The binder covers a patch where a helix of the target lies alongside its beta strands, with loops at the rim. Aromatic and aliphatic side chains fill the middle, and charged ones sit around them. The target is a restriction endonuclease from an Acholeplasmataceae bacterium, possibly just one domain of it.

Target sequence: MMDIIKKDKNLPLKLIKDLPVLPRPYARDIYLFSTHVAGTSHAEGIDGIVRGLKEGDELRFLREPENMHDELAIAVITKKDEKIGYVPRFDNPVFARLLDAGKLLFGKIKAMSKIGNWHKIEIDIYLRD

The design is a 64-residue minibinder that meets this surface with its first and third helices.

Starting binder: SREEKLKFVLFDLADYFYRRARNRRERRRLEKFRADLERAEDDERELDEELRKLFYLYREIIRR

Structure prediction before any mutation:
Amino acid sequence: MMDIIKKDKNLPLKLIKDLPVLPRPYARDIYLFSTHVAGTSHAEGIDGIVRGLKEGDELRFLREPENMHDELAIAVITKKDEKIGYVPRFDNPVFARLLDAGKLLFGKIKAMSKIGNWHKIEIDIYLRD
Amino acid sequence: SREEKLKFVLFDLADYFYRRARNRRERRRLEKFRADLERAEDDERELDEELRKLFYLYREIIRR
């Protein structure tokens, strides 16, 4: 009984504020690469979106094979489903192949800064086991 | 399987890096990676370690 309860403390329930905390994915996340989000200046509403982001926030990657400029394009999406830009095109040959092979990749915000009107959002890319 | 697909992708990426290598040292590192990959089992943990090694090579050979 106690062992089961301790496992469940990890715990969807509530624990959550206090405990929140300990998603098992951390134990299996493998750092691969650091880069930035390309094209943030073209993301609609980017100023408002960035105000809601912080270091450590998780980002999703979504393939856009229909993208007319780059069939290997990978959109970067917040957990609120807001597109903030793309994985830099130079890296797409590597990451698109991994995504298309079914590997679960995600990003975490490493740093954010603003240079003029440009939002520089640096990210770390991880493999989730 | 996912493991088989990953292994094929790793070989494909190693060939991609090999064609972009600038000197004999870089080519030898990729040849060693390829040899190690050939010996790797179709096991997710082992292939994830090969993927990690591949990204060290990506940073040094391609991204510089």

All structures and binding outcomes here are computed by a model, and none has been measured. Each round edits the best design so far, the parent, and is judged against it.

## Round 1: D12S+R63F

The D12S+R63F variant is thought to be far less able to bind than the parent. On the binder's first helix, Asp12 forms a salt bridge with target Arg97. At the end of the third, Arg63 lies against target Phe33 and Phe90 and pairs with Asp91. Neither replacement can make a salt bridge, and the model cannot place the variant reliably. The loss can't be assigned to either edit alone.

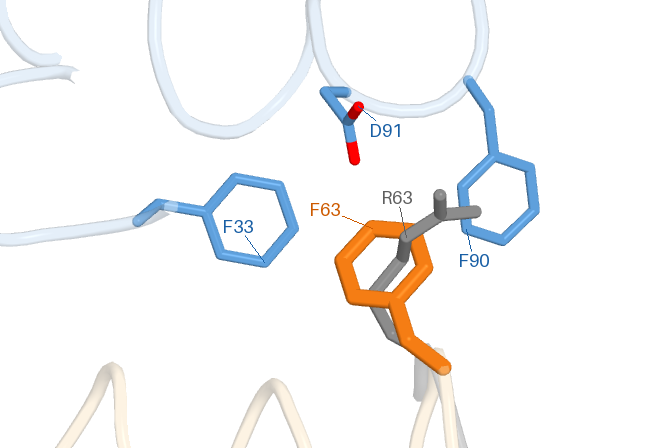
R63F is laid onto the parent's pose near target Phe33, Phe90 and Asp91, with the old side chain gray, the new one orange and target residues blue. The close-ups each come from a single predicted structure, whose polar contacts are dashed; the discussion ignores those that don't recur across predictions.

## Round 2: R59Y

Predicted affinity after R59Y stands far below the parent's. Binder Arg59, on the third helix, hydrogen bonds to the backbone of target Leu32 and rests against Phe33. With tyrosine there is no dependable pose. A rigid ring probably cannot reach that strand's backbone the way a long, flexible arginine does.

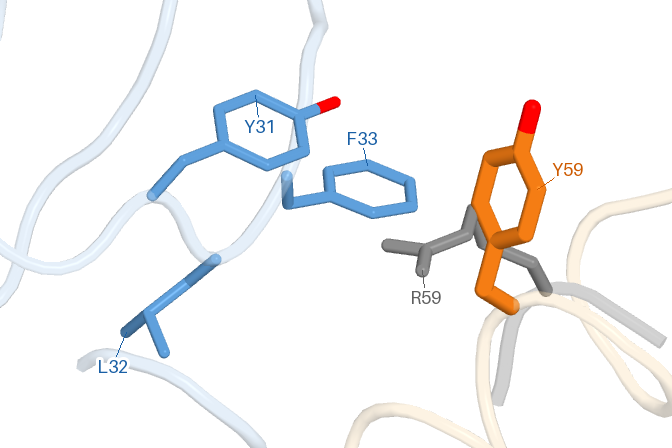
R59Y is shown with target Tyr31, Leu32 and Phe33.

## Round 3: R63Q

Given R63Q, the model expects diminished binding. Glutamine gives up the binder arginine's contacts with target Phe33, Phe90 and Asp91 and finds no lasting replacement. Binder Tyr58 also loses its hydrogen bond to target Asp91, although binder Arg59 picks up target Tyr31. A shorter, neutral side chain seems unable to hold this end of the interface.

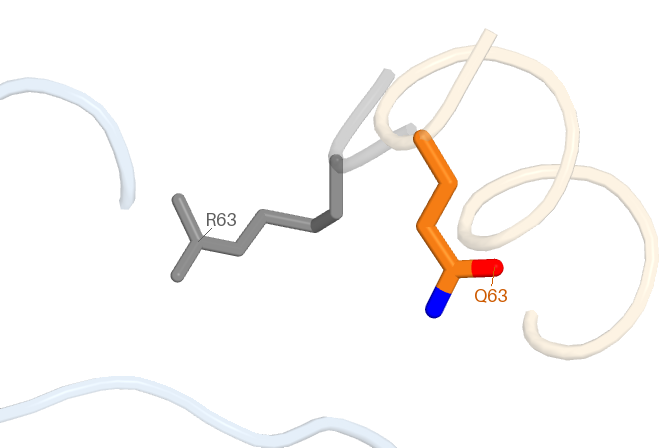
R63Q is shown with the old binder laid onto the new pose and no target residue close enough to draw.

## Round 4: V9F+L13V

Next is V9F+L13V, which is predicted to hurt binding badly. In the parent's first helix, Val9 leans on target Arg97, and Leu13 on both Val94 and Arg97. The larger Phe9 makes no stable contact, while the smaller Val13 only grazes its partners. The third helix suffers too, as binder Asp48 loses target Leu127 and binder Phe55 loses target Phe33. Either size change could be responsible.

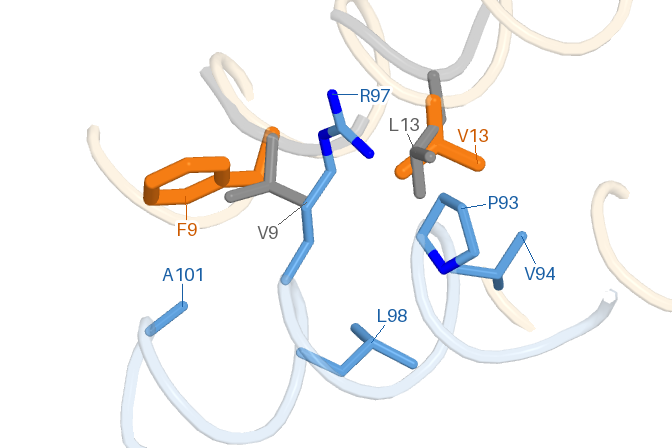
V9F+L13V is shown with target Pro93, Val94, Arg97, Leu98 and Ala101.

## Round 5: F55E

F55E is thought to leave the binder much less able to bind. Its Phe55 sits in the middle of the patch, among target Leu32, Phe33, Val94, Phe95 and Leu98, and the glutamate variant has no convincing placement. The likely cost is twofold: a large nonpolar surface goes, and a carboxylate arrives where no side chain can compensate its charge.

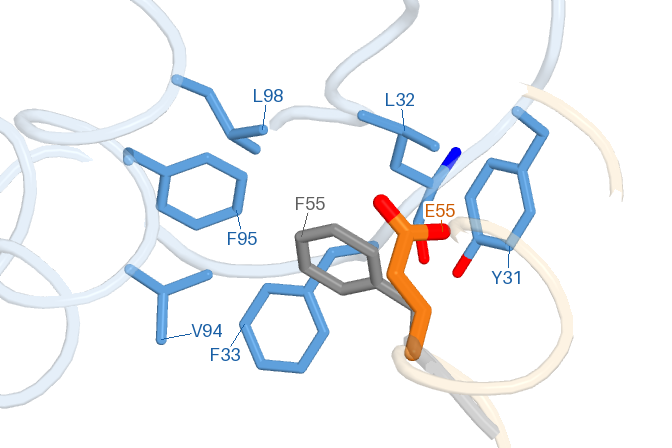
F55E is laid onto the parent's pose among target Leu32, Phe33, Val94, Phe95 and Leu98.

## Round 6: Y58I

Computed affinity after Y58I falls well short of the parent's. Binder Tyr58, a turn beyond Phe55, sets its ring against target Phe33 and Val94 and hydrogen bonds to Asp91. Isoleucine keeps some hydrophobic character but has neither the ring nor the hydroxyl, and the model no longer settles on a pose.

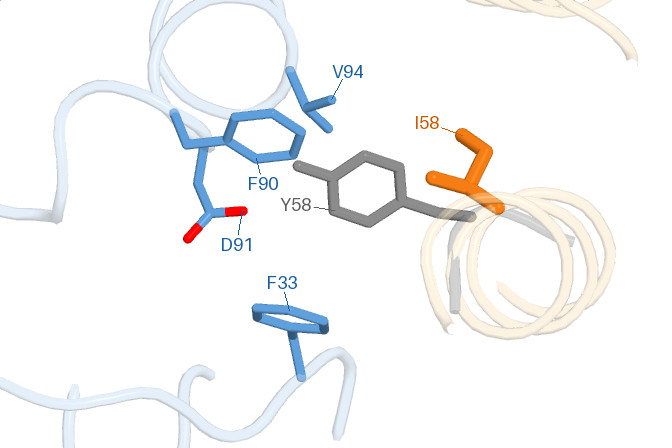
Y58I is laid onto the parent's pose near target Phe33, Phe90, Asp91 and Val94.

## Round 7: D48Y+Y58L

With D48Y+Y58L, the model expects greatly diminished binding. Binder Asp48, earlier in the third helix, touches target Ile30 and Leu127 and pairs with Lys103, while sitting close to the like charge of Asp129. Tyrosine removes that charge and adds bulk, and leucine at binder position 58 cannot hydrogen bond to target Asp91. No reliable pose emerges. Given round 6, losing Tyr58 may be enough, so we learn little about position 48.

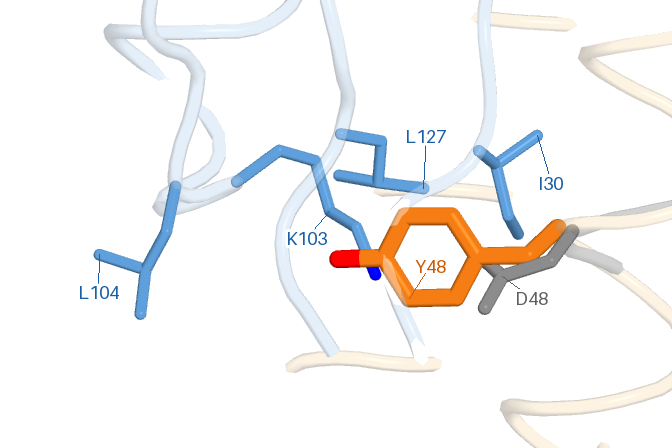
D48Y is laid onto the parent's pose near target Ile30, Lys103, Leu104 and Leu127.

## Round 8: R63K

Now take R63K, which is predicted to hurt binding. Lysine keeps the positive charge, yet it makes no persistent contact with the target, and the pose moves. Charge alone therefore seems insufficient. Arginine's flat guanidinium group and extra reach probably let it lie against target Phe33 and Phe90 while also pairing with Asp91.

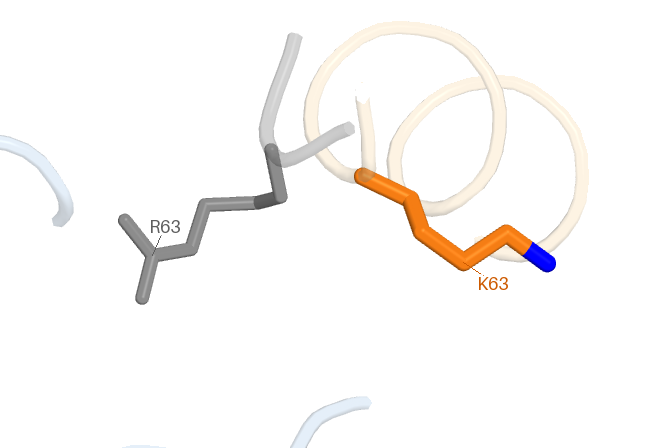
R63K is shown with the old binder laid onto the new pose and no target residue within drawing range.

## Round 9: L13K

The L13K variant is thought to be a far poorer binder. Its parent's Leu13 covers target Val94 and touches Arg97, whereas the lysine version cannot be placed with confidence. A positive charge is plausibly unwelcome between a valine and an arginine. Together with the weak contact of valine in round 4, this suggests the position needs a nonpolar side chain with leucine's reach.

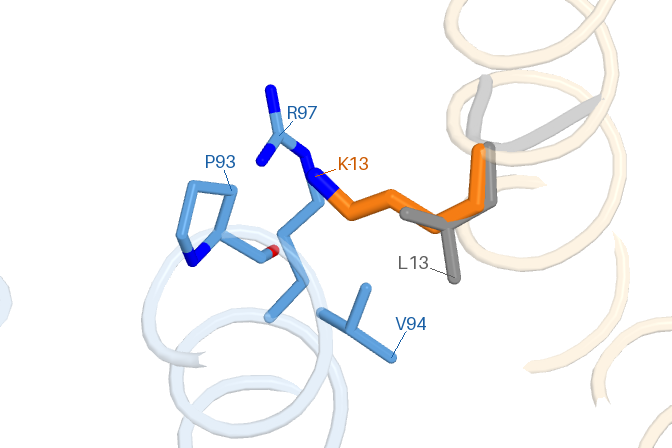
L13K is laid onto the parent's pose beside target Pro93, Val94 and Arg97.

## Round 10: L51E+F55Y

Modelled affinity after L51E+F55Y lies far below that of the parent. Binder Leu51 nestles against target Leu32 and Leu98, which also surround binder Phe55. The edits bring a carboxylate and a hydroxyl into this greasy center, and the pose becomes uncertain. Burying polar groups is the likely problem, but we can't say whether Tyr55 alone would be tolerated.

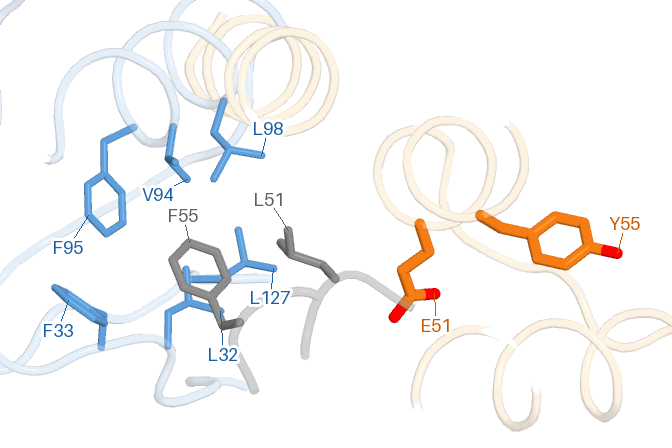
L51E+F55Y is laid onto the parent's pose among target Leu32, Phe33, Val94, Phe95, Leu98 and Leu127.

## Round 11: Y58F

Given Y58F, the model expects sharply diminished binding. Only the hydroxyl is removed from the binder. The ring still meets target Phe33, but the hydrogen bond to Asp91 and the contact with Val94 are gone. That hydroxyl appears to be an important anchor, which would also fit the isoleucine and leucine results.

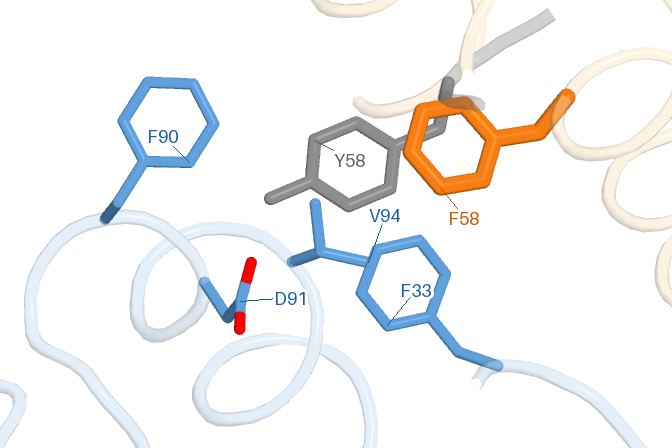
Y58F is shown with target Phe33, Phe90, Asp91 and Val94.

## Round 12: E50A

Consider E50A, which is predicted to help binding. Neither glutamate nor alanine at this third-helix position has a lasting target contact. Elsewhere, binder Arg2 gains a salt bridge with target Asp129, and binder Glu44 comes against the same residue. Binder Asp48 lets go of target Lys103 and Leu127, and binder Leu51 of target Leu98.

These mixed changes don't explain the gain. Alanine may steady the helix or ease crowding of negative charge along it. E50A is carried into the new parent.

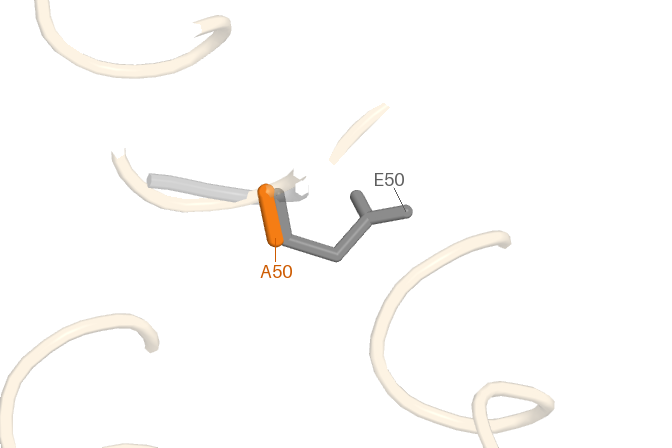
E50A is shown with the old binder laid onto the new pose and no target residue near enough to draw.

## Round 13: D48N+E49A

The D48N+E49A variant is thought to be better able to bind. In the parent, binder Asp48 now pairs with target Arg28 and touches Ile30, but remains close to Asp129. Asparagine gives up the salt bridge, keeps Ile30 and hydrogen bonds to Asp129. Binder Leu51 also regains target Leu98.

Turning a repulsion into a hydrogen bond is an attractive explanation. Still, E49A could contribute indirectly, even though binder position 49 has no stable target contact before or after. Both edits are kept.

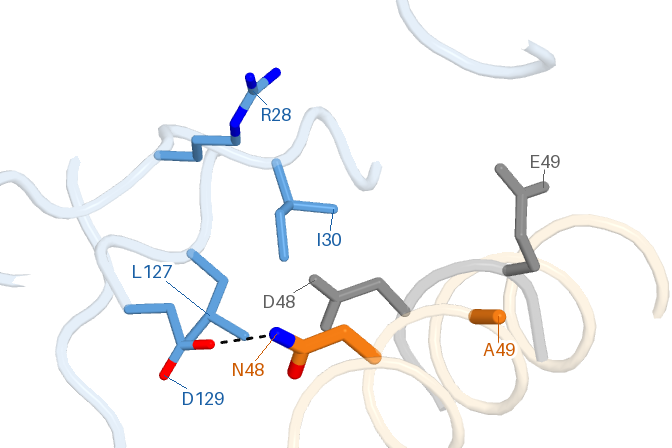
D48N+E49A is shown with target Arg28, Ile30, Leu127 and Asp129.

## Round 14: N48K+R63L

Predicted affinity after N48K+R63L stands far below the parent's. Binder Lys48 keeps target Ile30 and makes a salt bridge with Asp129, while binder Leu63 retains target Phe33 but loses Phe90 and Asp91. Binder Leu13 and Tyr16 gain contact with target Leu98 and Val94, respectively, but binder Val9, Glu44 and Leu51 lose target Arg97, Asp129 and Leu98.

The earlier edits at position 63 make R63L the natural suspect, though the lysine's own effect is unresolved.

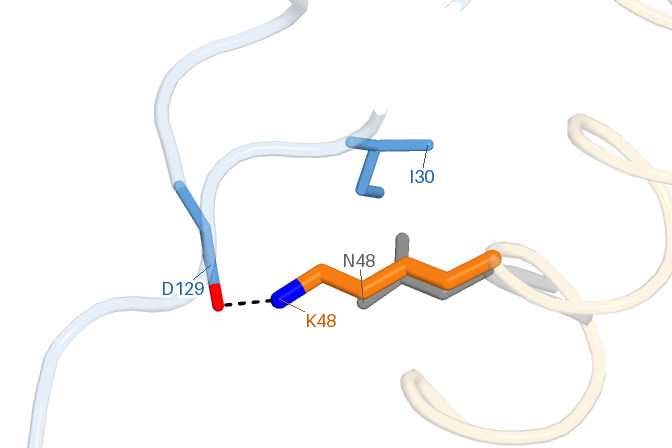
N48K is shown near target Ile30 and Asp129, with the old binder laid onto the new pose.

## Round 15: L51I

With L51I, the model expects improved binding. Binder Ile51 keeps leucine's contacts with target Leu32 and Leu98 and extends to Lys103 and Leu127. The pose shifts: binder Arg2 hydrogen bonds to the backbone of target Gly102, binder Leu13 reaches target Leu98, and binder Glu44 trades target Asp129 for a salt bridge with Lys103. Binder Asn48 leaves target Ile30.

Branching closer to the backbone seems to fit this hydrophobic spot better. L51I joins the parent.

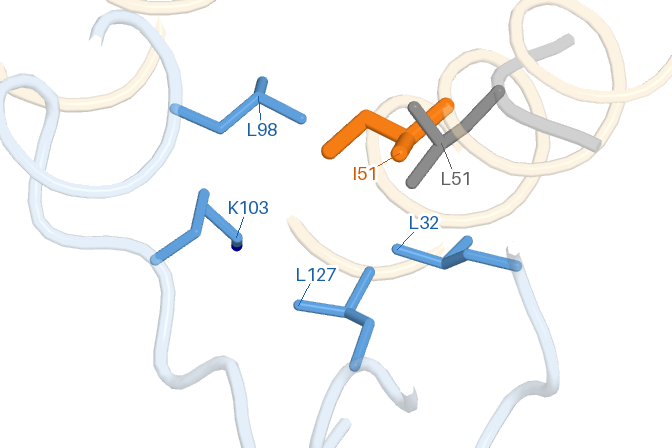
L51I is shown with target Leu32, Leu98, Lys103 and Leu127.

## Round 16: R28Q

On to R28Q, which is predicted to leave binding about the same. This is the binder's own Arg28, on its second helix, and neither it nor glutamine holds any contact with the target. A salt bridge appears between binder Glu44 and target Arg24 without evident benefit, and the parent stays as it is.

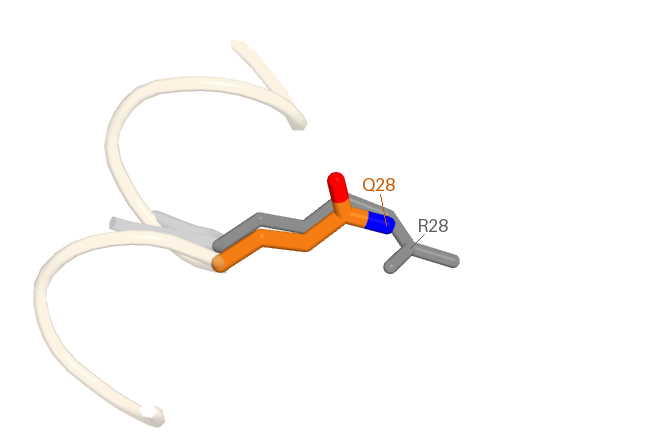
R28Q is shown with no target residue close enough to draw.

## Round 17: Y58F

On the current parent, Y58F is thought to leave the binder far less able to bind. This time the ring keeps both target Phe33 and Val94, losing its contact and hydrogen bond with Asp91. Binder Leu13 also slips from target Leu98, and binder Asn48 no longer rests against target Asp129. The missing hydrogen bond is common to both tests of this edit, which strengthens the case for the hydroxyl.

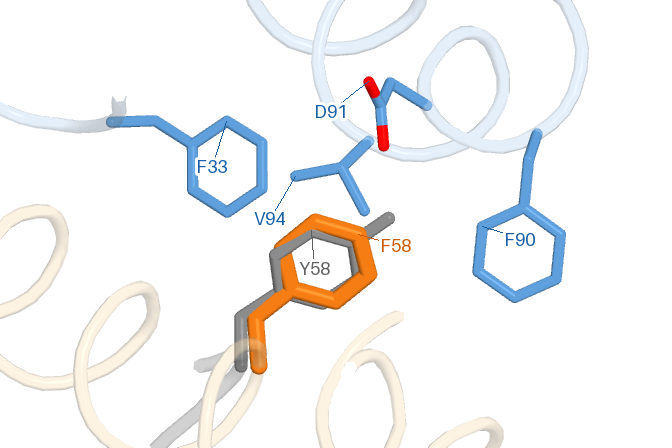
Y58F is shown in this later background with target Phe33, Phe90, Asp91 and Val94.

## Round 18: E46Q+K53M

Computed affinity after E46Q+K53M is far lower than the parent's. Both positions are on the binder's third helix, and neither engages the target consistently before or after. Even so, the pose moves and binder Tyr58 no longer lies against target Asp91. The contacts hardly account for so large a drop, and removing the two charges may act through the binder's own structure.

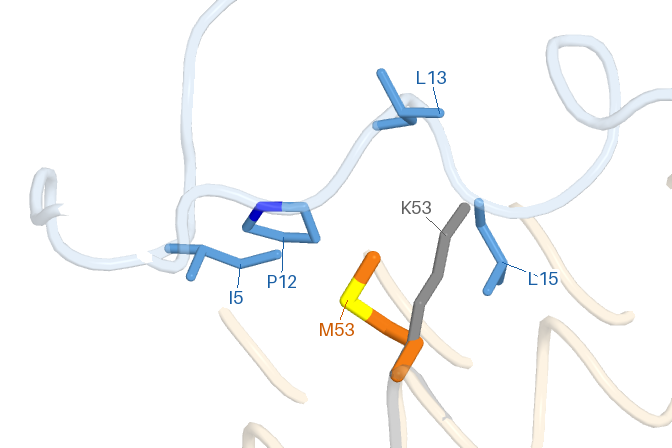
K53M is shown with the old binder laid onto the new pose, near target Ile5, Pro12, Leu13 and Leu15.

## Round 19: E46Q

Given E46Q alone, the model expects essentially unaltered binding. Binder position 46 still has no regular target partner, and binder Arg2 loses its hydrogen bond to target Gly102 at no clear cost. The previous round's drop therefore points to K53M, by itself or in combination with E46Q. The parent is retained.

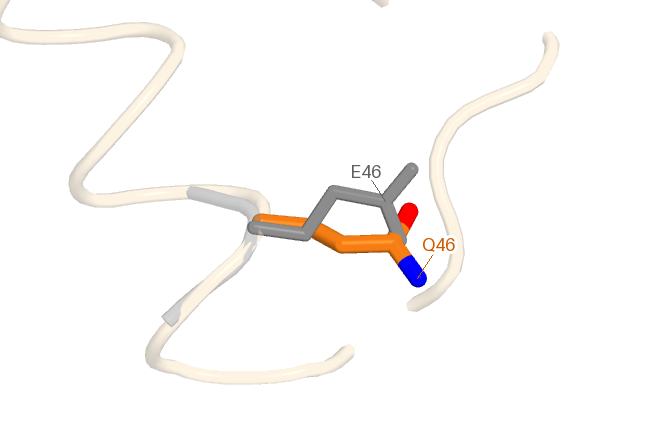
E46Q is shown with no target residue within drawing range.

## What this target wants

The best design is the one from round 15, carrying D48N+E49A+E50A+L51I. It is predicted to bind far better than the starting binder, and the model is confident of its interface.

Final binder: SREEKLKFVLFDLADYFYRRARNRRERRRLEKFRADLERAEDDERELNAAIRKLFYLYREIIRR

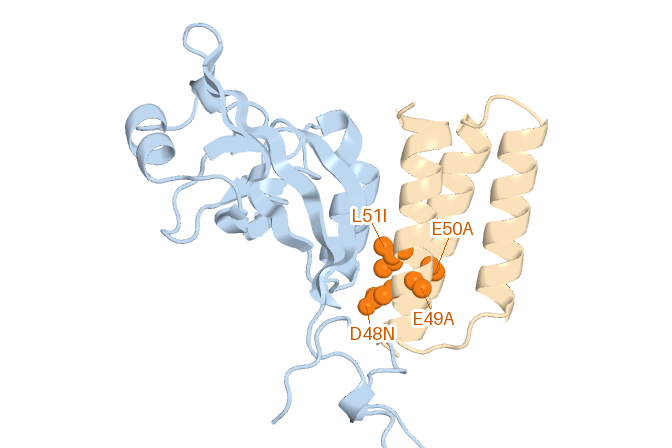
The whole final complex is shown with the target pale blue, the binder pale orange and the side chains that differ from the start as orange spheres.

The predictions favor a nonpolar center. Binder Phe55 fills the hollow formed by target Leu32, Phe33, Val94, Phe95 and Leu98, with isoleucine preferred to leucine beside it at position 51. Binder Leu13 covers target Val94, Arg97 and Leu98. Every variant that puts a charge at one of these positions is predicted to bind much less well.

At one end of that center, the model favors side chains that combine surface contact with a precise polar bond. Binder Tyr58 and Arg63 both engage target Asp91, and binder Arg59 reaches the backbone of target Leu32. Even the conservative Y58F and R63K carry a predicted cost.

At the other end, the favored design has a neutral hydrogen-bonding residue, binder Asn48, between target Lys103 and Asp129, and alanines at binder positions 49 and 50. Of those edits, only E50A is tested alone. Binder Asp12 and Glu44 pair with target Arg97 and Lys103 around the rim, though their separate worth is untested.

On these predictions, the things to avoid are charge in the hydrophobic center, loss of the Tyr58 hydroxyl and replacement of binder Arg59 or Arg63. Positions away from the target also need care: glutamine is tolerated at binder 28 and 46, but binder Lys53 is probably best left alone.